The target is the phosphomevalonate dehydratase small subunit-like domain-containing protein from bacteria.

Target sequence: MSEQPRIDHGPQLHMAKGRVLVGGHAQAPLCATRNMISFWGGYDPATGVIIDRHHPLNGEDLTNRIFALPKGKGSSTGSAVLLDALHNGHAPAGIILNKVDEIIALGVVIFDEFFGQKIPVVQLENDDFEMLFSASSASISEDGTVTLYE

Starting binder sequence: DDDFEEKFEELAKLVKEFEDGDEEEREEALEDIKKILRSVDNPEEKEEFFRLVKELLRFLEEEEERERRR

In silico complex, binder last:
């Protein structure tokens, strides 16, 4: 029997209904940014660390954290890079987007088909997305409900 | 052998349909993508297929980037 690690959330701050791109559940510390990132070259799937030296989150380890970002940067999506991170065990616990990014979702779906494991990917509208920056941790439910905690 | 090549050709077509389609077309392409992925059940072949699928996605993303710069 396996259990997900428990996280000690602070007080509940907000609850939002997201659009589900990939269903699943997660609860984890939150790493959120308003800056786009290219998974291609800006993120190291072997370590889970943001390596873009110009990104505000440079040096942050996304492994098993919920990662929130507006969308992928540019046309080079990170499906292959995300697949590597998932396979290596260094992927985020879940992904929250401000704009729909189907290529990120496709990468997670492909991994699920090969290995029977997936992480939730949801999209939040502007007002709900902005609440992320007041939160330290989050949970994502199968139906796309995102709960934010201080 | 040639079986993987046929799967990759169809997969590449489906990924482009997924990227270019409306919501209904994306869902249809996704279901067909899943069928191709599930067609390789042998564990050793599945690992090799996974590596090749990653390289295909990398190739398609790089090709699309080159086209945009024109």
């Amino acid at each position: 029997m396996s259990e997900q690690p428990r996280i000690d959330h602070g007080p509940q701050l907000h609850m939002a209904k997201g659009r589900v791109l990939v269903g699943g559940h997660a609860q984890a510390p939150l790493c959120a940014t308003r800056n786009m990132i290219s998974f291609w070259g800006g993120y190291d799937p072997a370590t889970g660390v943001i390596i873009d030296r110009h990104h505000p989150l440079n040096g942050e380890d996304l492994t098993n954290r919920i990662f929130a970002l507006p969308k992928g940067k540019g046309s080079s999506t990170g499906s292959a890079v995300l697949l590597d991170a998932l396979h290596n065990g260094h992927a985020p616990a879940g992904i929250i987007l401000n704009k729909v990014d189907e290529i990120i979702a496709l990468g997670v779906v492909i991994f699920d088909e090969f290995f029977g494991q997936k992480i939730p990917v949801v999209q939040l509208e502007n007002d709900d997305f902005e609440m992320l920056f007041s939160a330290s941790s989050a949970s994502i439910s199968e139906d796309g409900t995102v709960t934010l905690y201080e | 052998d040639d079986d993987f090549e046929e799967k990759f050709e169809e997969l590449a077509k489906l990924v482009k349909e997924f990227e270019d389609g409306d919501e209904e077309e994306r869902e249809e392409a996704l279901e067909d993508i899943k069928k191709i992925l599930r067609s390789v059940d042998n564990p050793e072949e599945k690992e090799e297929f996974f590596r090749l699928v990653k390289e295909l996605l990398r190739f398609l993303e790089e090709e699309e980037e080159r086209e945009r710069r024109r």

Every structure here is computed, and the effect of each mutation is inferred from those predictions rather than measured.

K34F/F49L, applied to the starting binder, is predicted to yield a far looser binder. In the starting design, our first template, Lys34 on helix 2 lies against the target's Glu113, and Phe49 on helix 3 rests on the target's Phe114. The candidate has no reliable docked position, so there are no new contacts to compare. Removing a positive charge beside a glutamate and shrinking an aromatic side chain could each hurt, but their effects can't be separated.

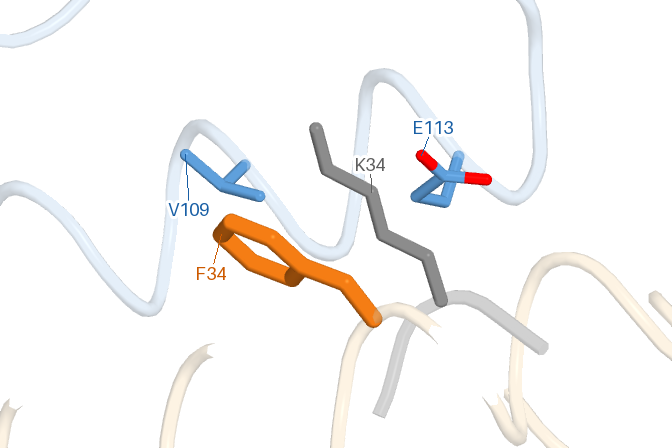
K34F near the target's Val109 and Glu113, with the old side chain in gray, the new one in orange and target residues in blue. These views use one predicted model apiece and draw its polar contacts as dashes; the text goes by what most predictions agree on, which may be fewer bonds.

The computed effect of F18Q on binding is strongly unfavorable. Phe18, on the binder's first helix, sits against the target's Glu102 and Leu106, whereas glutamine only grazes Glu102. A broad nonpolar ring can cover a leucine in a way that a slender polar side chain cannot, which probably explains much of the loss.

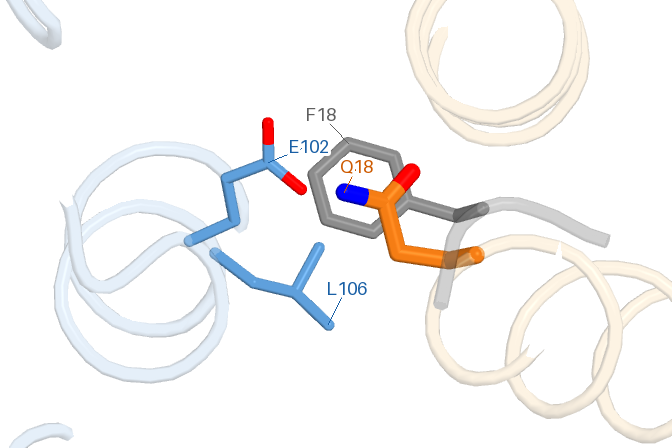
F18Q with the target's Glu102 and Leu106.

So here's the deal with F50V: it is expected to bind much worse. From helix 3, the binder's Phe50 reaches into a cluster formed by the target's Leu83, His87, Phe111, Phe114 and Phe115. Valine keeps some of these neighbors but loses His87 and Phe111. It is still hydrophobic, so the likely trouble is that it is too short to fill this largely aromatic site.

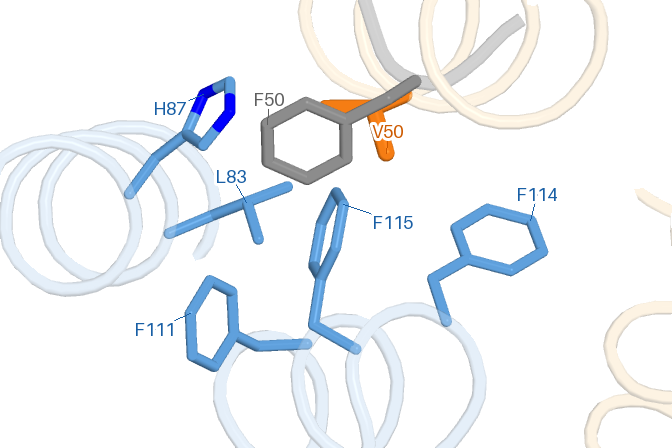
F50V among the target's Leu83, His87, Phe111, Phe114 and Phe115.

Once K34E/K54H is made, the modelled interaction with the target is weakened. The binder's Lys34 lay against the target's Glu113, and its replacement touches Val109 while bringing a negative charge close to that glutamate. On helix 3, histidine keeps Lys54's contact with the target's Leu83 and trades a salt bridge to Asp84 for a hydrogen bond. Charge repulsion is a plausible culprit, though either mutation could be responsible.

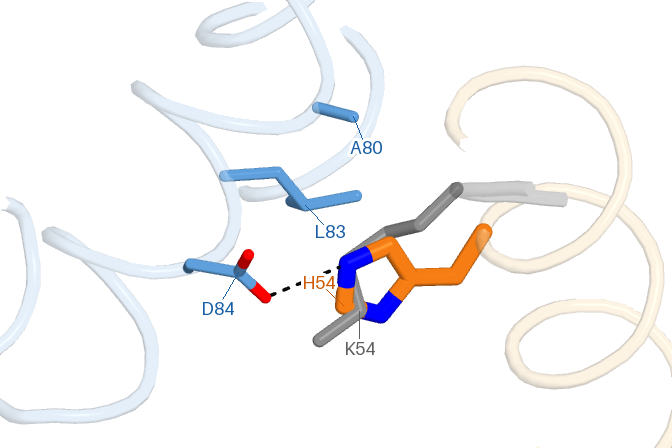
K54H with the target's Ala80, Leu83 and Asp84.

The predicted outcome for E62D, compared with the template, is a wash. Glu62, on the binder's third helix, leans on the target's Trp40, and the shorter aspartate makes no lasting contact. Apparently an acidic side chain beside this tryptophan was contributing little. The template stays as it is.

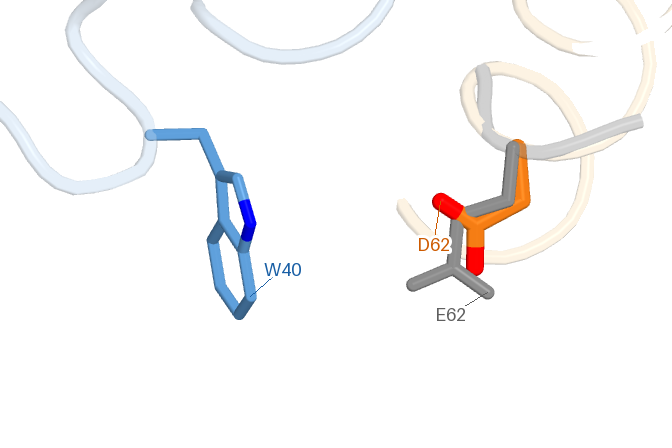
E62D beside the target's Trp40.

R68H yields a binder predicted to be about equivalent to the template. Arg68, near the binder's C-terminus, touches Ser75 in a target loop, while histidine finds no steady partner. This contact looks dispensable, and the mutation is not kept.

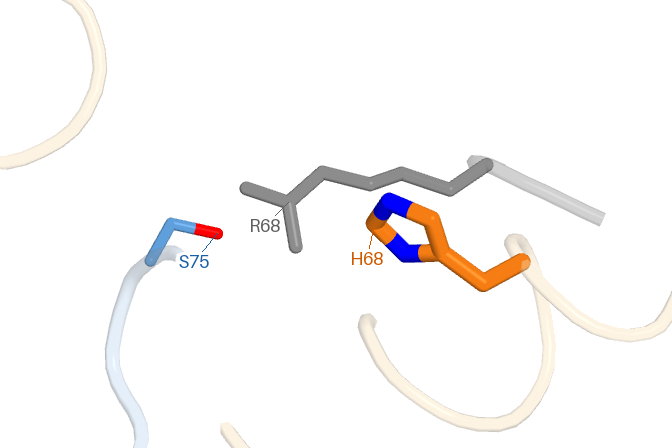
R68H beside the target's Ser75.

For L37P, the predicted effect on binding is unfavorable. The binder's Leu37 nestles against the target's Ile110, Glu113 and Phe114, but proline hardly reaches even Glu113. The whole binder shifts, and its Lys46 and Phe50 come away from the target's Phe114. Proline lacks both leucine's reach and the backbone NH that a helix uses for hydrogen bonding, so it may disturb helix 2 as well as the packing.

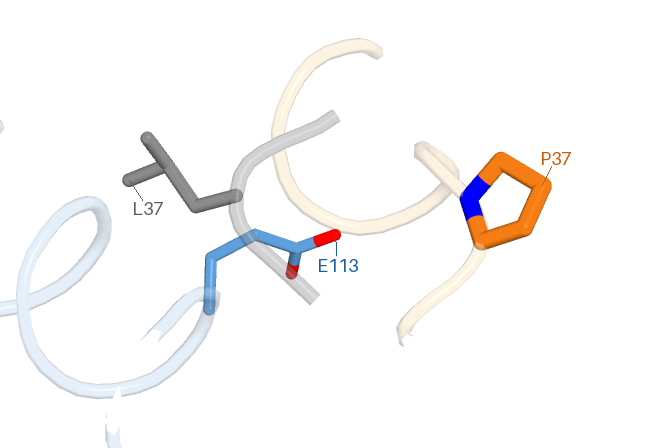
L37P near the target's Glu113, with the old binder superimposed on the new pose.

Here's the story with F50I/E61G: the candidate is expected to bind worse. Isoleucine at binder position 50 holds on to the target's Leu83 and Phe114 but gives up His87, Phe111 and Phe115. Farther along helix 3, Glu61's contact with the target's Thr77 is replaced by backbone hydrogen bonds from Gly61 to the target's Ser75 and Ser76. The result with valine makes the missing phenylalanine the likelier cause, although this pair alone can't prove it.

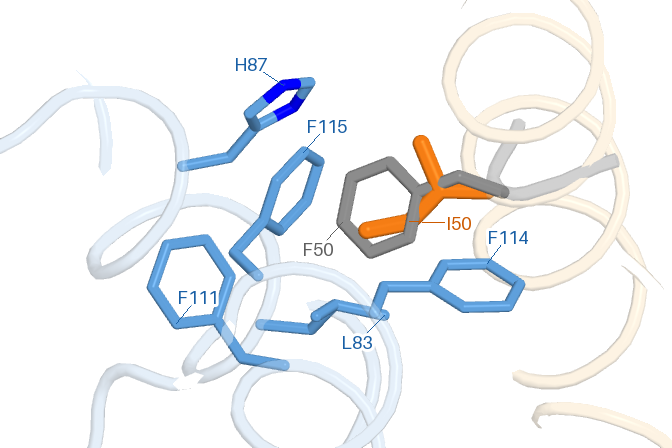
F50I among the target's Leu83, His87, Phe111, Phe114 and Phe115.

With L30I/L57I in place, the computed interaction is undermined. On helix 2, Ile30 keeps leucine's contact with the target's Val109 and adds Leu106. On helix 3, Ile57 settles against the target's Ala80, where leucine had only brushed Ser79, Leu83 and Ile110. These local changes don't explain the loss. Elsewhere, though, the binder's Glu23 and Glu27 end up near the target's Glu102, and its Phe50 loses Phe111, so a small change in seating may be to blame.

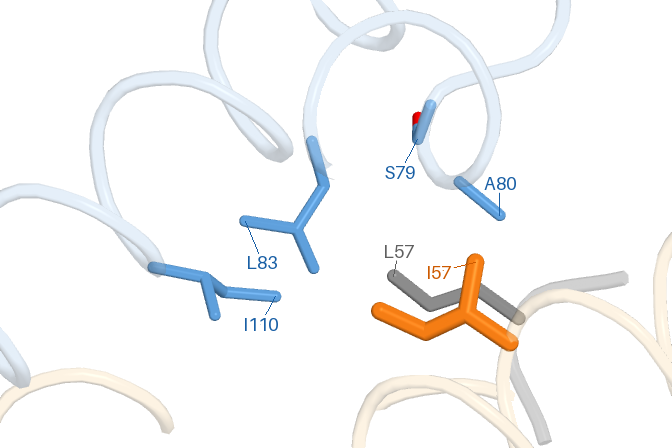
L57I with the target's Ser79, Ala80, Leu83 and Ile110.

Against the template, E23N comes out as a predicted loss. Glu23, on the binder's second helix, forms a salt bridge with the target's Arg19. Asparagine is shorter and neutral and has no stable contact with the target, so the lost attraction is a reasonable explanation.

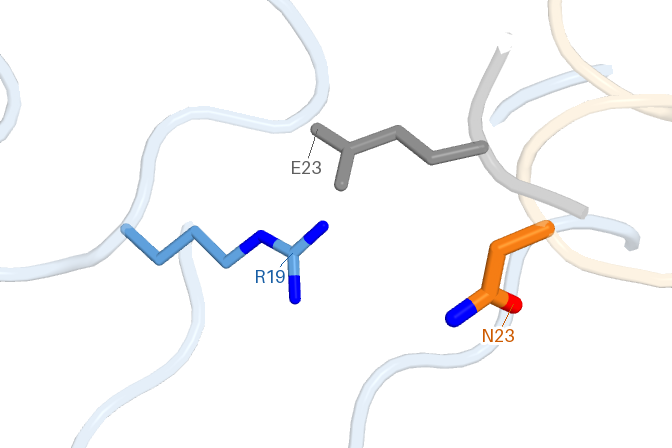
E23N near the target's Arg19.

Applying K54I yields a binder that is predicted to be tighter. The binder's Lys54 touched the target's Leu83 and formed a salt bridge with Asp84, and isoleucine keeps the former while giving up the latter. Exposed salt bridges often contribute little, because water competes for both charges, and a compact, uncharged side chain may sit more comfortably beside the leucine. This candidate becomes the template.

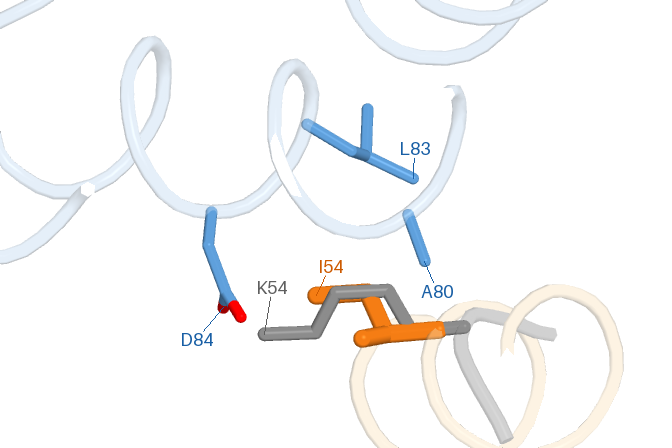
K54I with the target's Ala80, Leu83 and Asp84.

The modelled effect of L30Q/I33V on binding is very unfavorable. Both positions are on the binder's second helix. Gln30 still touches the target's Val109, as leucine did, and position 33 goes from skimming the target's Leu106 to skimming Ile110. Such modest changes in contact don't account for so large a drop. A polar amide against a hydrophobic surface could be costly, as could a smaller side chain supporting the helix, but neither is tested alone.

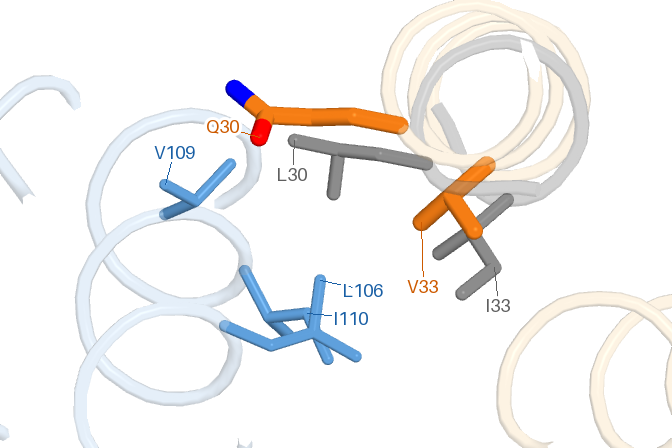
L30Q/I33V with the target's Leu106, Val109 and Ile110.

As for the E23S variant, it is expected to bind worse. In the current template the binder's Glu23 makes only glancing contact with the target's Arg19, and serine has no consistent contact at all. That is a small visible change, but both neutral replacements have now fared worse, suggesting that the negative charge helps even without a close salt bridge.

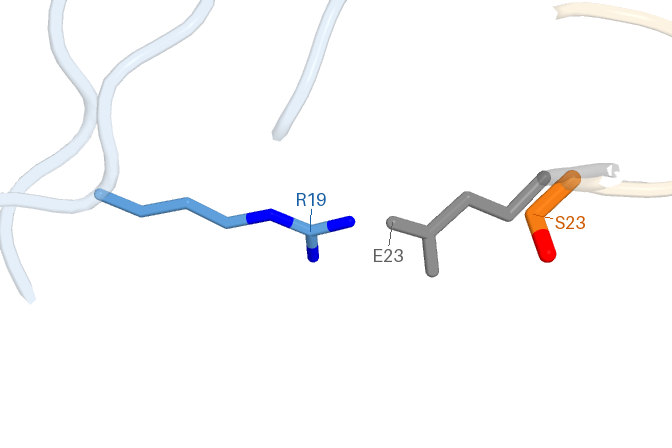
E23S near the target's Arg19.

Once E61G is made, the predicted interaction is strengthened. The binder's Glu61 had been lying against the target's Trp40 and Gly78, with hydrogen bonds to Trp40 and the backbone of Ser79. Glycine gives these up and makes backbone hydrogen bonds to the target's Ser75 and Ser76 instead. Removing the side chain probably lets helix 3 approach this stretch more closely, outweighing glycine's usual cost to a helix.

The result also points to F50I as the problem in the earlier pair, although the template has changed since then. E61G joins K54I in the template.

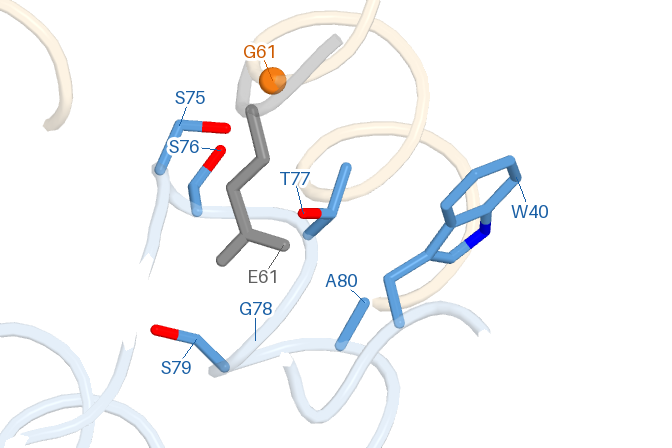
E61G with the target's Trp40, Ser75, Ser76, Thr77, Gly78, Ser79 and Ala80.

Relative to that template, the computed outcome for R58M/E62L is a gain. The binder's Arg58 and Glu62, a helical turn apart, made only faint contact with the target. Now Met58 packs against the target's Trp40, Thr77 and Ala80, and Leu62 against Trp40 and Thr77. Nonpolar side chains likely cover the tryptophan ring and nearby methyl groups better than charged ones do. The credit belongs to the pair, and both mutations are carried forward.

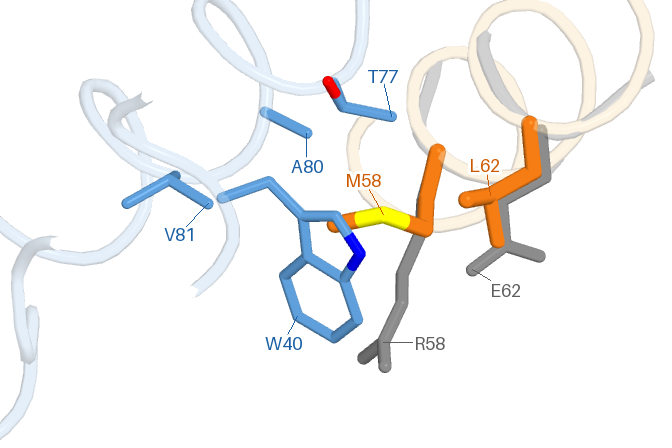
R58M/E62L with the target's Trp40, Thr77, Ala80 and Val81.

K34N/F50Y, applied to the new template, gives a far looser binder in the prediction. The binder's position 34 moves from the target's Glu113 to Val109. Tyr50 retains the target's Leu83, Phe114 and Phe115 but loses His87 and Phe111, and the salt bridge from the binder's Arg26 to the target's Glu102 also disappears. Tyrosine's hydroxyl may fit poorly in the aromatic cluster, though the loss of Lys34's charge could matter too.

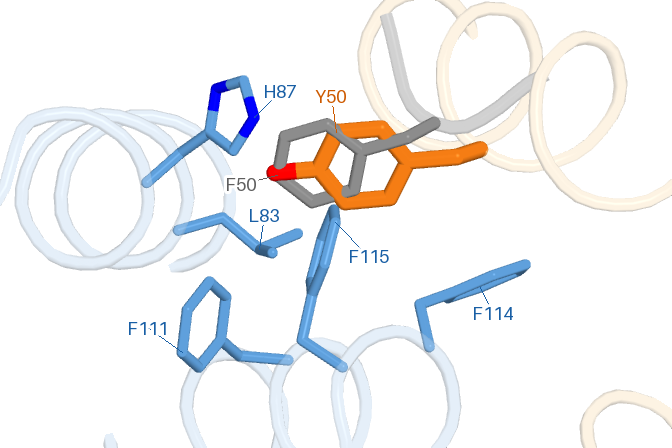
F50Y among the target's Leu83, His87, Phe111, Phe114 and Phe115.

The expected effect of F18R on binding is unfavorable. At this binder position, arginine makes a salt bridge to the target's Glu102 and a hydrogen bond to its backbone, but abandons phenylalanine's contact with Leu106. The binder's Glu19 also parts from the target's Ile103. As with glutamine, Leu106 loses its partner, and the new polar bonds seem unable to make up for it.

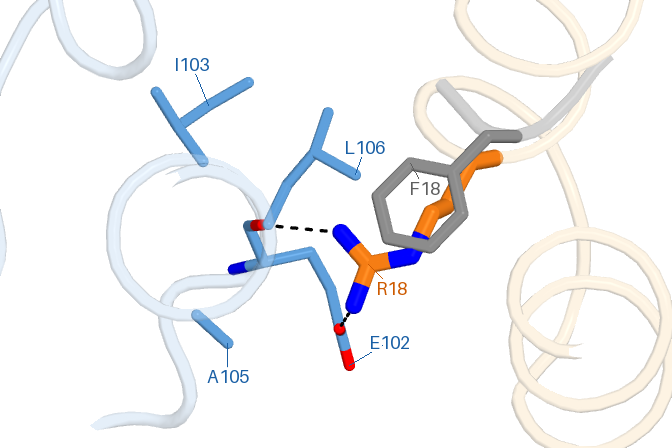
F18R with the target's Glu102, Ile103, Ala105 and Leu106.

And here's the deal with I54T: it is predicted to bind about the same. In this template the binder's Ile54 touches the target's Ala80, Leu83 and Asp84, while threonine touches only Ala80. Both side chains are compact, uncharged and branched near the backbone, so the earlier gain may have owed more to replacing lysine than to isoleucine's own packing. The template keeps Ile54.

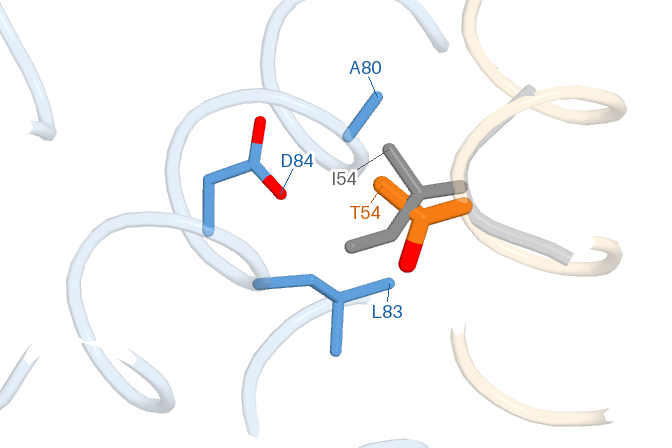
I54T with the target's Ala80, Leu83 and Asp84.

The best design overall carries K54I/R58M/E61G/L62 changes on helix 3, the last of them being E62L. It is predicted to bind far better than the starting design, with a confidently modelled interface.

Final binder sequence: DDDFEEKFEELAKLVKEFEDGDEEEREEALEDIKKILRSVDNPEEKEEFFRLVIELLMFLGLEEERERRR

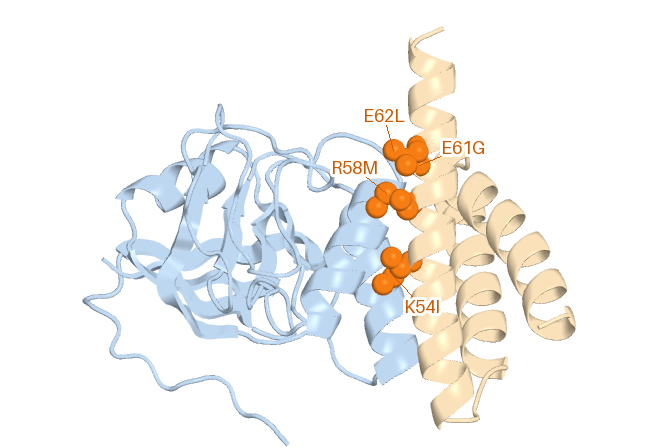
The whole final complex, with the target in pale blue, the binder in pale orange and the side chains that differ from the start as orange spheres.

The predictions favor a binder that covers this target's hydrophobic helical surface with well-fitted nonpolar side chains. On the binder, Phe50 fills the cluster around the target's Phe111, Phe114 and Phe115, and Phe18 covers the target's Leu106. The binder's Leu37 lies across the target's Ile110 and Phe114. Its Leu30, Ile33, Phe49 and Leu57 are also worth keeping, though each was changed only as part of a pair.

Along helix 3, the predictions prefer a compact, uncharged residue at binder position 54, glycine at 61 so the backbone can meet the target's Ser75 and Ser76, and the nonpolar pair Met58 and Leu62 over the target's Trp40 and Thr77. Around this core, they favor keeping the binder's Glu23 near the target's Arg19 and, less certainly, its Lys34 beside the target's Glu113. Binder position 68 seems to matter little.

They argue against shrinking Phe50, making position 18 polar, putting proline at 37 and, more tentatively, bringing acidic side chains near the target's Glu102 or Glu113. An extra salt bridge is no guarantee of stronger predicted binding here, especially when it comes at the expense of hydrophobic packing.